# Nanobody substitutions against a helix-turn-helix regulator

The target was a helix-turn-helix transcriptional regulator, or possibly one domain of it. The site lay mainly on two helical stretches, mixing small hydrophobic and polar side chains with several charged ones, and took in nearby loop residues.

Target sequence: MPIIVDIDVMLAKRKMPVGVLAEKVGITPANLAVLKNGRAKAVRFTTLEALCEVLECQPGDLLRWESADRSHTATPSAGGPHPAVPSTQPTPLES

Starting binder, a 113-residue nanobody (VHH): DVQLQASGGGSVQAGGSLRLSCVASQNILNFFLMGWYRQVPGSQRERVALISNKRTSYAGSVEGRFTISRDNAKNSIYLQMNNLKPEDSAVYYCRAWGDDSYWGQGTQVTVSS

Predicted starting complex, target first:
Amino acid sequence: MPIIVDIDVMLAKRKMPVGVLAEKVGITPANLAVLKNGRAKAVRFTTLEALCEVLECQPGDLLRWESADRSHTATPSAGGPHPAVPSTQPTPLES
Amino acid sequence: DVQLQASGGGSVQAGGSLRLSCVASQNILNFFLMGWYRQVPGSQRERVALISNKRTSYAGSVEGRFTISRDNAKNSIYLQMNNLKPEDSAVYYCRAWGDDSYWGQGTQVTVSS
Repeated sequence: MPIIVDIDVMLAKRKMPVGVLAEKVGITPANLAVLKNGRAKAVRFTTLEALCEVLECQPGDLLRWESADRSHTATPSAGGPHPAVPSTQPTPLES
Repeated sequence: DVQLQASGGGSVQAGGSLRLSCVASQNILNFFLMGWYRQVPGSQRERVALISNKRTSYAGSVEGRFTISRDNAKNSIYLQMNNLKPEDSAVYYCRAWGDDSYWGQGTQVTVSS
């Protein structure tokens, strides 16, 4: 489970239905569902920016990385030795 | 290259109205989201209004007084600002999201009491 998408966490914090998010950002509900459920192969930075604007959050609130050895919990101040920088490819969503 | 040209700013007395325009150098159907932001000196730019092909959204401070709209034929978005208050005085910027995100040049709005 390499990259985890936490859009549902932010939707709960903002008390925002997923359909409203799709409409406010200007992406289809199907495309948002693919991203939200962790099935997207890529996300455009402009889509990520727009999500952050509408949800009033940072990219790190929407994306995190977990290795097989360290999954389960949020990766808080427990002193992770390696900065796991999420790497998004600059490719459009594939159809 | 995408260019966004904002215009329509000016001076108006409190309670008055202004209409801002933002013209894009390309077809605005290429953008999935556009919007207006404003900046008061010494502060960060704040979101005022956003428009997609499905929905508009507004900052709470302007809801009910400002209306964002889009005209695809003119490659433009607009901000109709009614019942203006001195606290609406700012430089207003338009923004668009597509393959990249883009900012327009600002247009000054000054509301005197």

Numbering runs sequentially along each chain and follows no antibody scheme. All structures and changes in binding described here are predictions; none was measured.

At the start, the binder's CDR1 rested on the target's V25, T46 and A50, while CDR2 lay against V20, E23 and K24. CDR3 met the target's R44, T46, E49 and E53, and framework residues reached its E53 and E56. Each variant was made from, and compared with, the best design so far, called the incumbent.

## 1. K54P

The binder's K54, in CDR2, packed against the target's E23. With proline in its place, predicted affinity fell sharply, and the starting design remained the incumbent. The variant could not be placed on the target with confidence. Proline removes a positive charge near a glutamate and constrains the backbone, so it may have disturbed both the contact and the loop's shape.

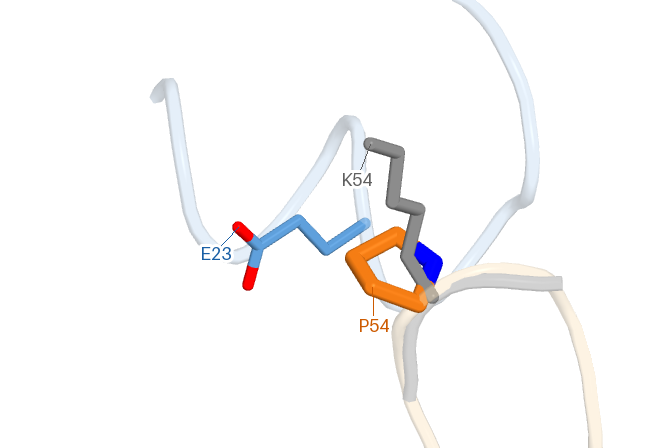
K54P laid onto the earlier design's pose beside the target's E23, with the old side chain gray, the new one orange and target residues blue. In every panel, a dashed line is a polar contact in that particular model; the text goes by what most predictions agree on, which may be fewer bonds.

## 2. L50F and N53S

Both substitutions were in CDR2, where L50 only grazed the target's V54 and N53 made no lasting contact. The pair ranked far lower and was dropped. No reliable binding geometry emerged, which such sparse contacts do not explain. Phenylalanine may have crowded the interface, or the asparagine may have supported the loop.

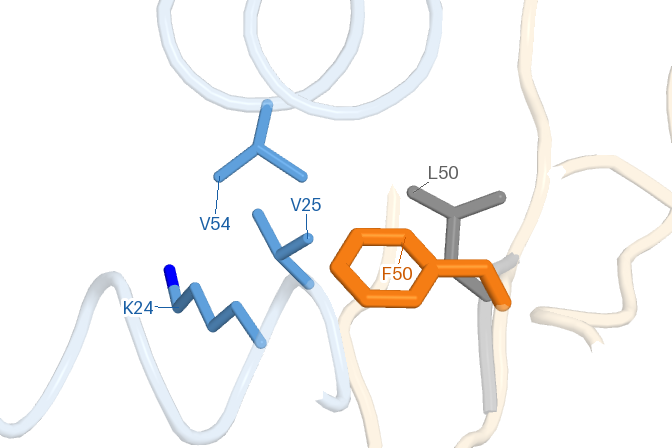
L50F overlaid on the earlier design's pose, with the target's K24, V25 and V54.

## 3. S57D and W97F

The binder's S57, in CDR2, lay against the target's K24, and W97, in CDR3, rested on the target's T46. Predicted affinity rose substantially with the two substitutions, and this variant became the incumbent.

D57 kept the packing on K24 and added a salt bridge to it, while F97 settled against the target's E49 and A50. Elsewhere, the binder's R47 gained packing on the target's E53, and its S101 lost a hydrogen bond to E49. Pairing a carboxylate with the lysine plausibly helped, as may fitting a smaller ring against the helix, but neither substitution was tested alone.

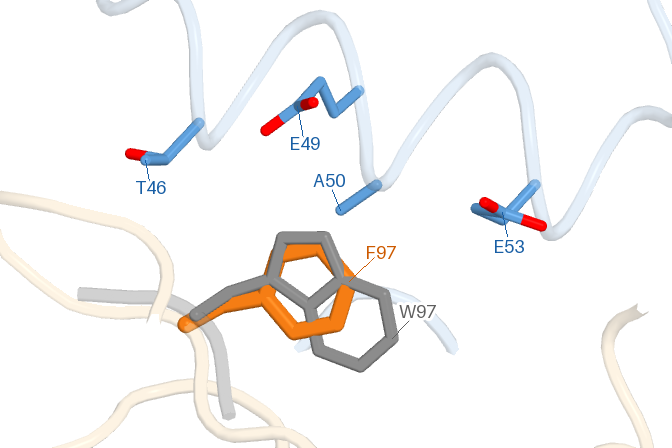
W97F with the target's T46, E49, A50 and E53.

## 4. F32W

In the incumbent, F32 of CDR1 packed on the target's T46. Tryptophan here was predicted to impair binding severely and was not kept. The variant had no dependable pose. Since tryptophan is also aromatic, the likelier difficulty was fitting its larger ring system into the space phenylalanine had occupied.

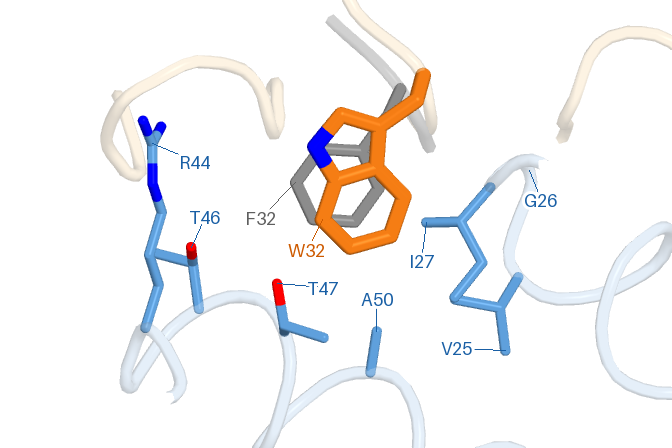
F32W among the target's V25, G26, R44, T46, T47 and A50.

## 5. D57I and F97T

The binder's D57 packed and formed a salt bridge with the target's K24, and F97 lay on the target's E49 and A50. This variant ranked far below the incumbent, which stayed in place. Its position on the target was uncertain. Isoleucine cannot pair with a lysine's charge, and threonine offers much less packing surface than phenylalanine, so either or both could have been responsible.

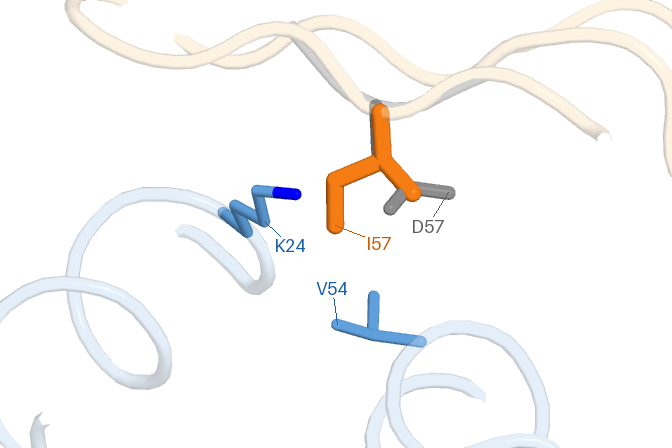
D57I superimposed on the earlier design's pose, near the target's K24 and V54.

## 6. S52K and D57Q

In CDR2, S52 hydrogen-bonded to the backbone of the target's E23, and D57 paired with the target's K24. A steep fall in predicted affinity followed, and both substitutions were discarded. No convincing complex was modelled. Lysine is probably too long to reproduce serine's close backbone contact, and glutamine lacks aspartate's charge. Losing the salt bridge may not be the whole explanation, because the starting design had a defined pose with neutral serine at 57.

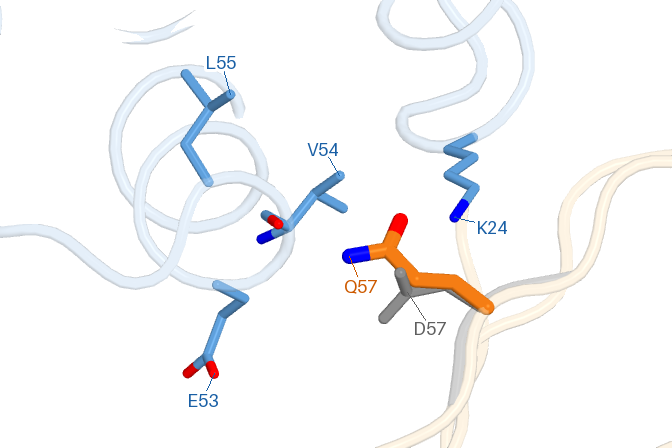
D57Q laid onto the earlier design's pose, with the target's K24, E53, V54 and L55.

## 7. F32E

This substitution replaced the CDR1 ring that rested on the target's T46 with glutamate. The variant ranked much lower and was set aside, with no trustworthy pose. A carboxylate is costly to remove from water and cannot supply a flat nonpolar face. Together with F32W, this suggested that both shape and polarity mattered here.

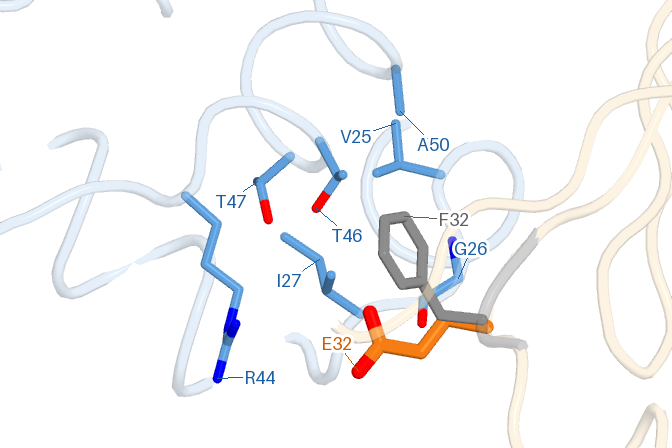
F32E with the target's V25, G26, R44, T46, T47 and A50.

## 8. S52W and R55N

The binder's S52 bonded to the backbone of the target's E23. R55, also in CDR2, formed a salt bridge with that glutamate and packed along the target's V20, E23 and K24. Together the substitutions were predicted to impair binding greatly, leaving the incumbent unchanged. The binding mode was unresolved. Tryptophan, like lysine earlier, may have been too large for position 52, while asparagine gave up arginine's reach and charge. Their separate effects remained unknown.

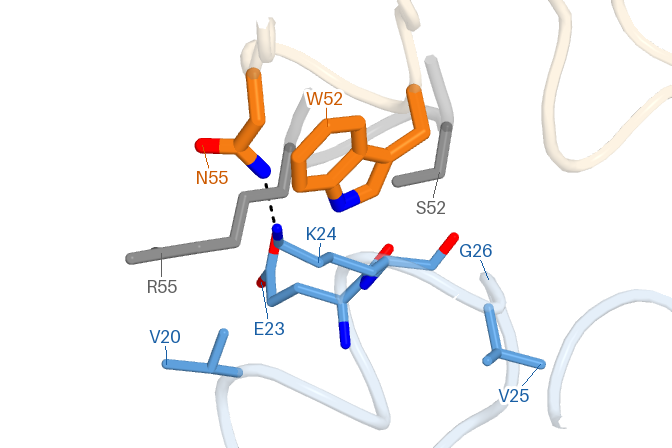
S52W and R55N beside the target's V20, E23, K24, V25 and G26.

## 9. F32I and D57L

The binder's F32 contacted the target's T46, and D57 held the salt bridge to the target's K24. With aliphatic residues at both positions, predicted affinity dropped heavily and the variant was rejected. It gave no credible pose. Branched isoleucine may have been a poor stand-in for a flat ring, and leucine removed the charge pairing, but the loss could not be assigned to either one.

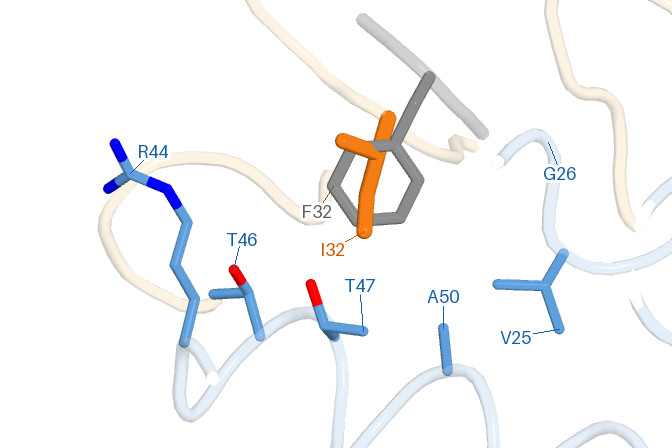
F32I near the target's V25, G26, R44, T46, T47 and A50.

## 10. D100Y

D100, in CDR3, only brushed the target's T46. Tyrosine was predicted to improve binding, and the variant took over as incumbent, retaining D57 and F97. Y100 touched T46 just as lightly, so direct contacts did not explain the gain. Removing a negative charge near the target's acidic helix, or changing the loop's preferred shape, may have contributed.

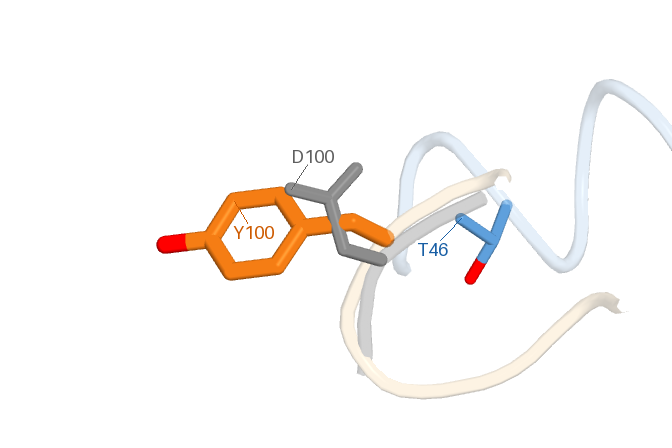
D100Y beside the target's T46.

## 11. F32L and L33I

In the updated incumbent, the binder's F32 packed on the target's T46, T47 and A50, and its CDR1 neighbor L33 on the target's V25 and A50. The double substitution ranked far lower and was not carried forward. No pose could be assigned confidently. Both new residues were hydrophobic, which suggested that this patch depended on side-chain shape as well, although either change could have spoiled the fit.

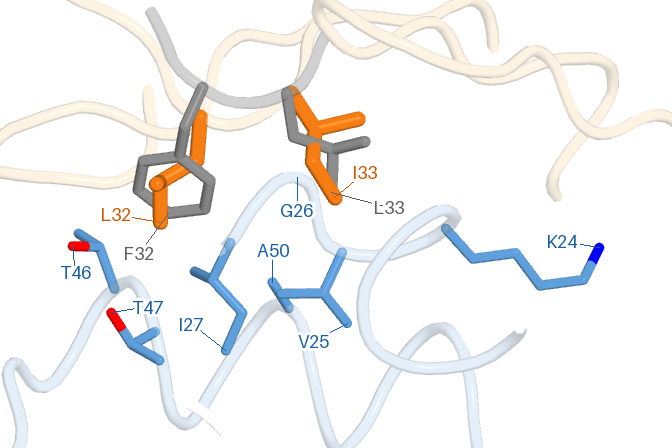
F32L and L33I with target residues including V25, T46, T47 and A50.

## 12. R95S

The binder's R95, at the base of CDR3, formed salt bridges with the target's E49 and E53. Predicted affinity fell a long way with serine, so arginine stayed. The modelled complex was unreliable. These glutamates sit about one helical turn apart, where a guanidinium group can engage both, and a short, neutral serine presumably left them without that partner.

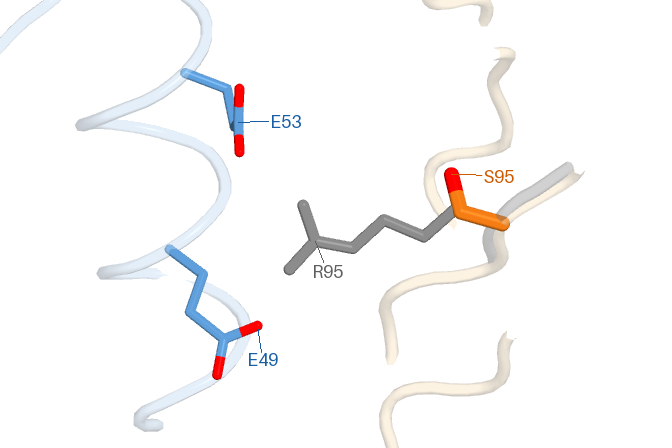
R95S overlaid on the earlier design's pose, facing the target's E49 and E53.

## 13. L29D

L29, in CDR1, had no persistent contact with the target. The aspartate variant ranked higher and became the incumbent, adding D29 to the earlier substitutions. D29 made no steady contact either, so the interface offered no direct explanation. An effect on CDR1 conformation or on overall charge was possible.

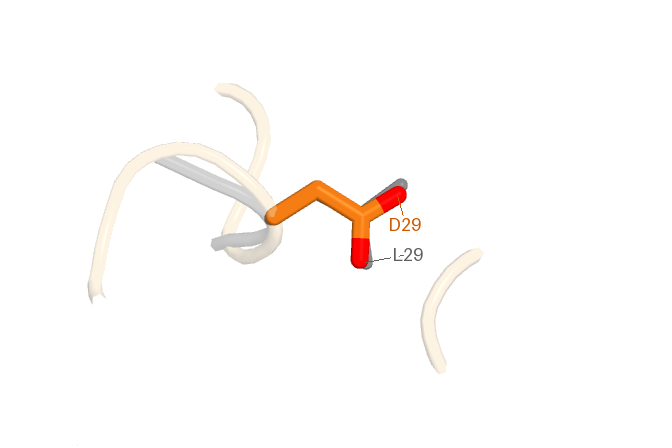
L29D, with no target residue close enough to be drawn.

## 14. R95H

Histidine replaced the CDR3 arginine that bridged the target's E49 and E53. It was predicted to impair binding markedly, and the incumbent stood. As with serine, no confident placement was found. Histidine is shorter than arginine and mostly uncharged at neutral pH, so both results were consistent with a need for reach and positive charge.

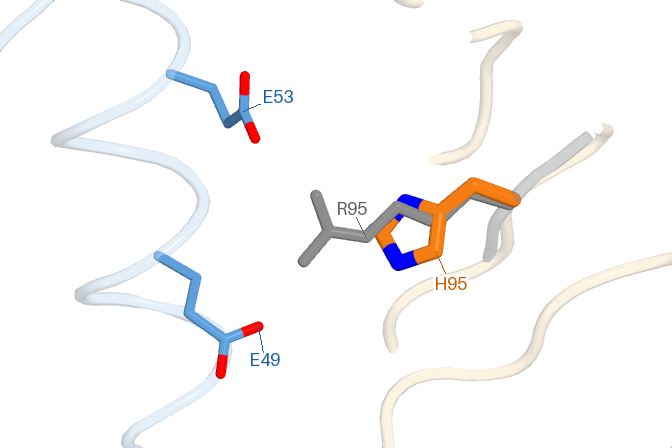
R95H superimposed on the earlier design's pose, with the target's E49 and E53.

## 15. F32Y

This substitution added a hydroxyl to the binder's F32, which now packed on the target's T46 and T47. Predicted affinity fell, and phenylalanine was retained.

Y32 packed on the target's G26, R44 and T46 and hydrogen-bonded to both the backbone and side chains of T46 and T47. The binder's F97 also gained contact with T46, and its S101 regained the bond to E49. However, the binder's L33 lost its packing on the target's A50, Y37 its hydrogen bond to E53, and R47 its packing on E56. Accommodating the hydroxyl may have shifted the binder, trading established contacts for local hydrogen bonds. Tyrosine, the closest in shape to phenylalanine, was the only replacement here that preserved a defined pose.

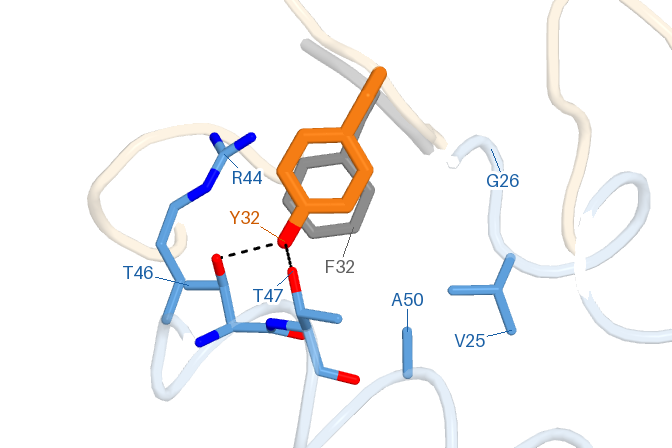
F32Y with the target's V25, G26, R44, T46, T47 and A50.

## 16. S101R

The binder's S101, in CDR3, made only glancing contact with the target's T46 and E49. The arginine variant ranked lower and was not adopted. R101 did form a salt bridge with E49, but that glutamate was already paired with the binder's R95. Competition between the arginines, or the cost of ordering a long side chain, may have outweighed the new interaction.

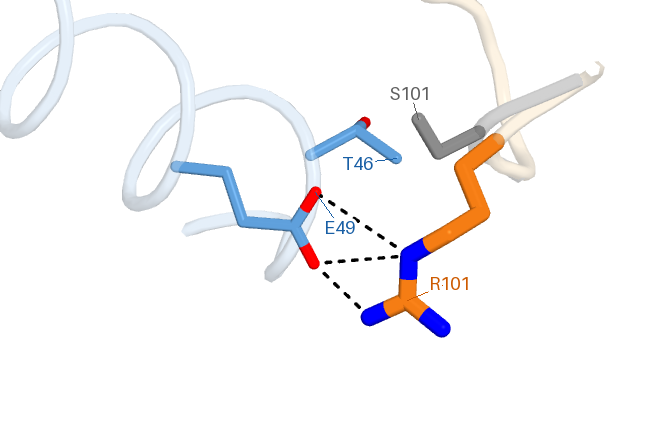
S101R beside the target's T46 and E49.

## The best design and what the target favors

The best design carried L29D, S57D, W97F and D100Y. It ranked far higher than the start and had a confidently predicted interface.

Final sequence: DVQLQASGGGSVQAGGSLRLSCVASQNIDNFFLMGWYRQVPGSQRERVALISNKRTDYAGSVEGRFTISRDNAKNSIYLQMNNLKPEDSAVYYCRAFGDYSYWGQGTQVTVSS

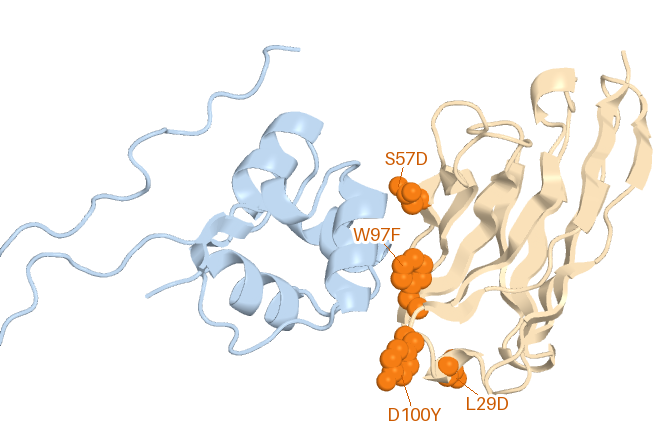
The whole final complex, with the target pale blue, the binder pale orange and side chains that differ from the start shown as orange spheres.

The clearest predicted preferences were for phenylalanine at binder position 32, against the target's T46 and T47, and arginine at 95, spanning the target's E49 and E53. Lysine at 54, beside the target's E23, was also strongly preferred to proline. Evidence from paired substitutions favored aspartate at 57 opposite the target's K24, phenylalanine at 97 on E49 and A50, leucine at 33 on V25 and A50, and a small serine at 52 and an arginine at 55 around E23.

The binder's Y37 and R47 engaged the target's E53, with R47 also pairing with E56, while its G98 backbone bonded to T46 and D99 paired with R44. These positions were never varied. D29 and Y100 were favored despite little or no contact.

Overall, the predictions favored closely fitted hydrophobic side chains over the target's V25, T46 and A50, with complementary charges around them. They disfavored enlarging or charging position 32, shortening 95, placing proline at 54, and adding an arginine at 101 for an already paired glutamate. Extra hydrogen bonds or salt bridges did not by themselves guarantee higher predicted affinity.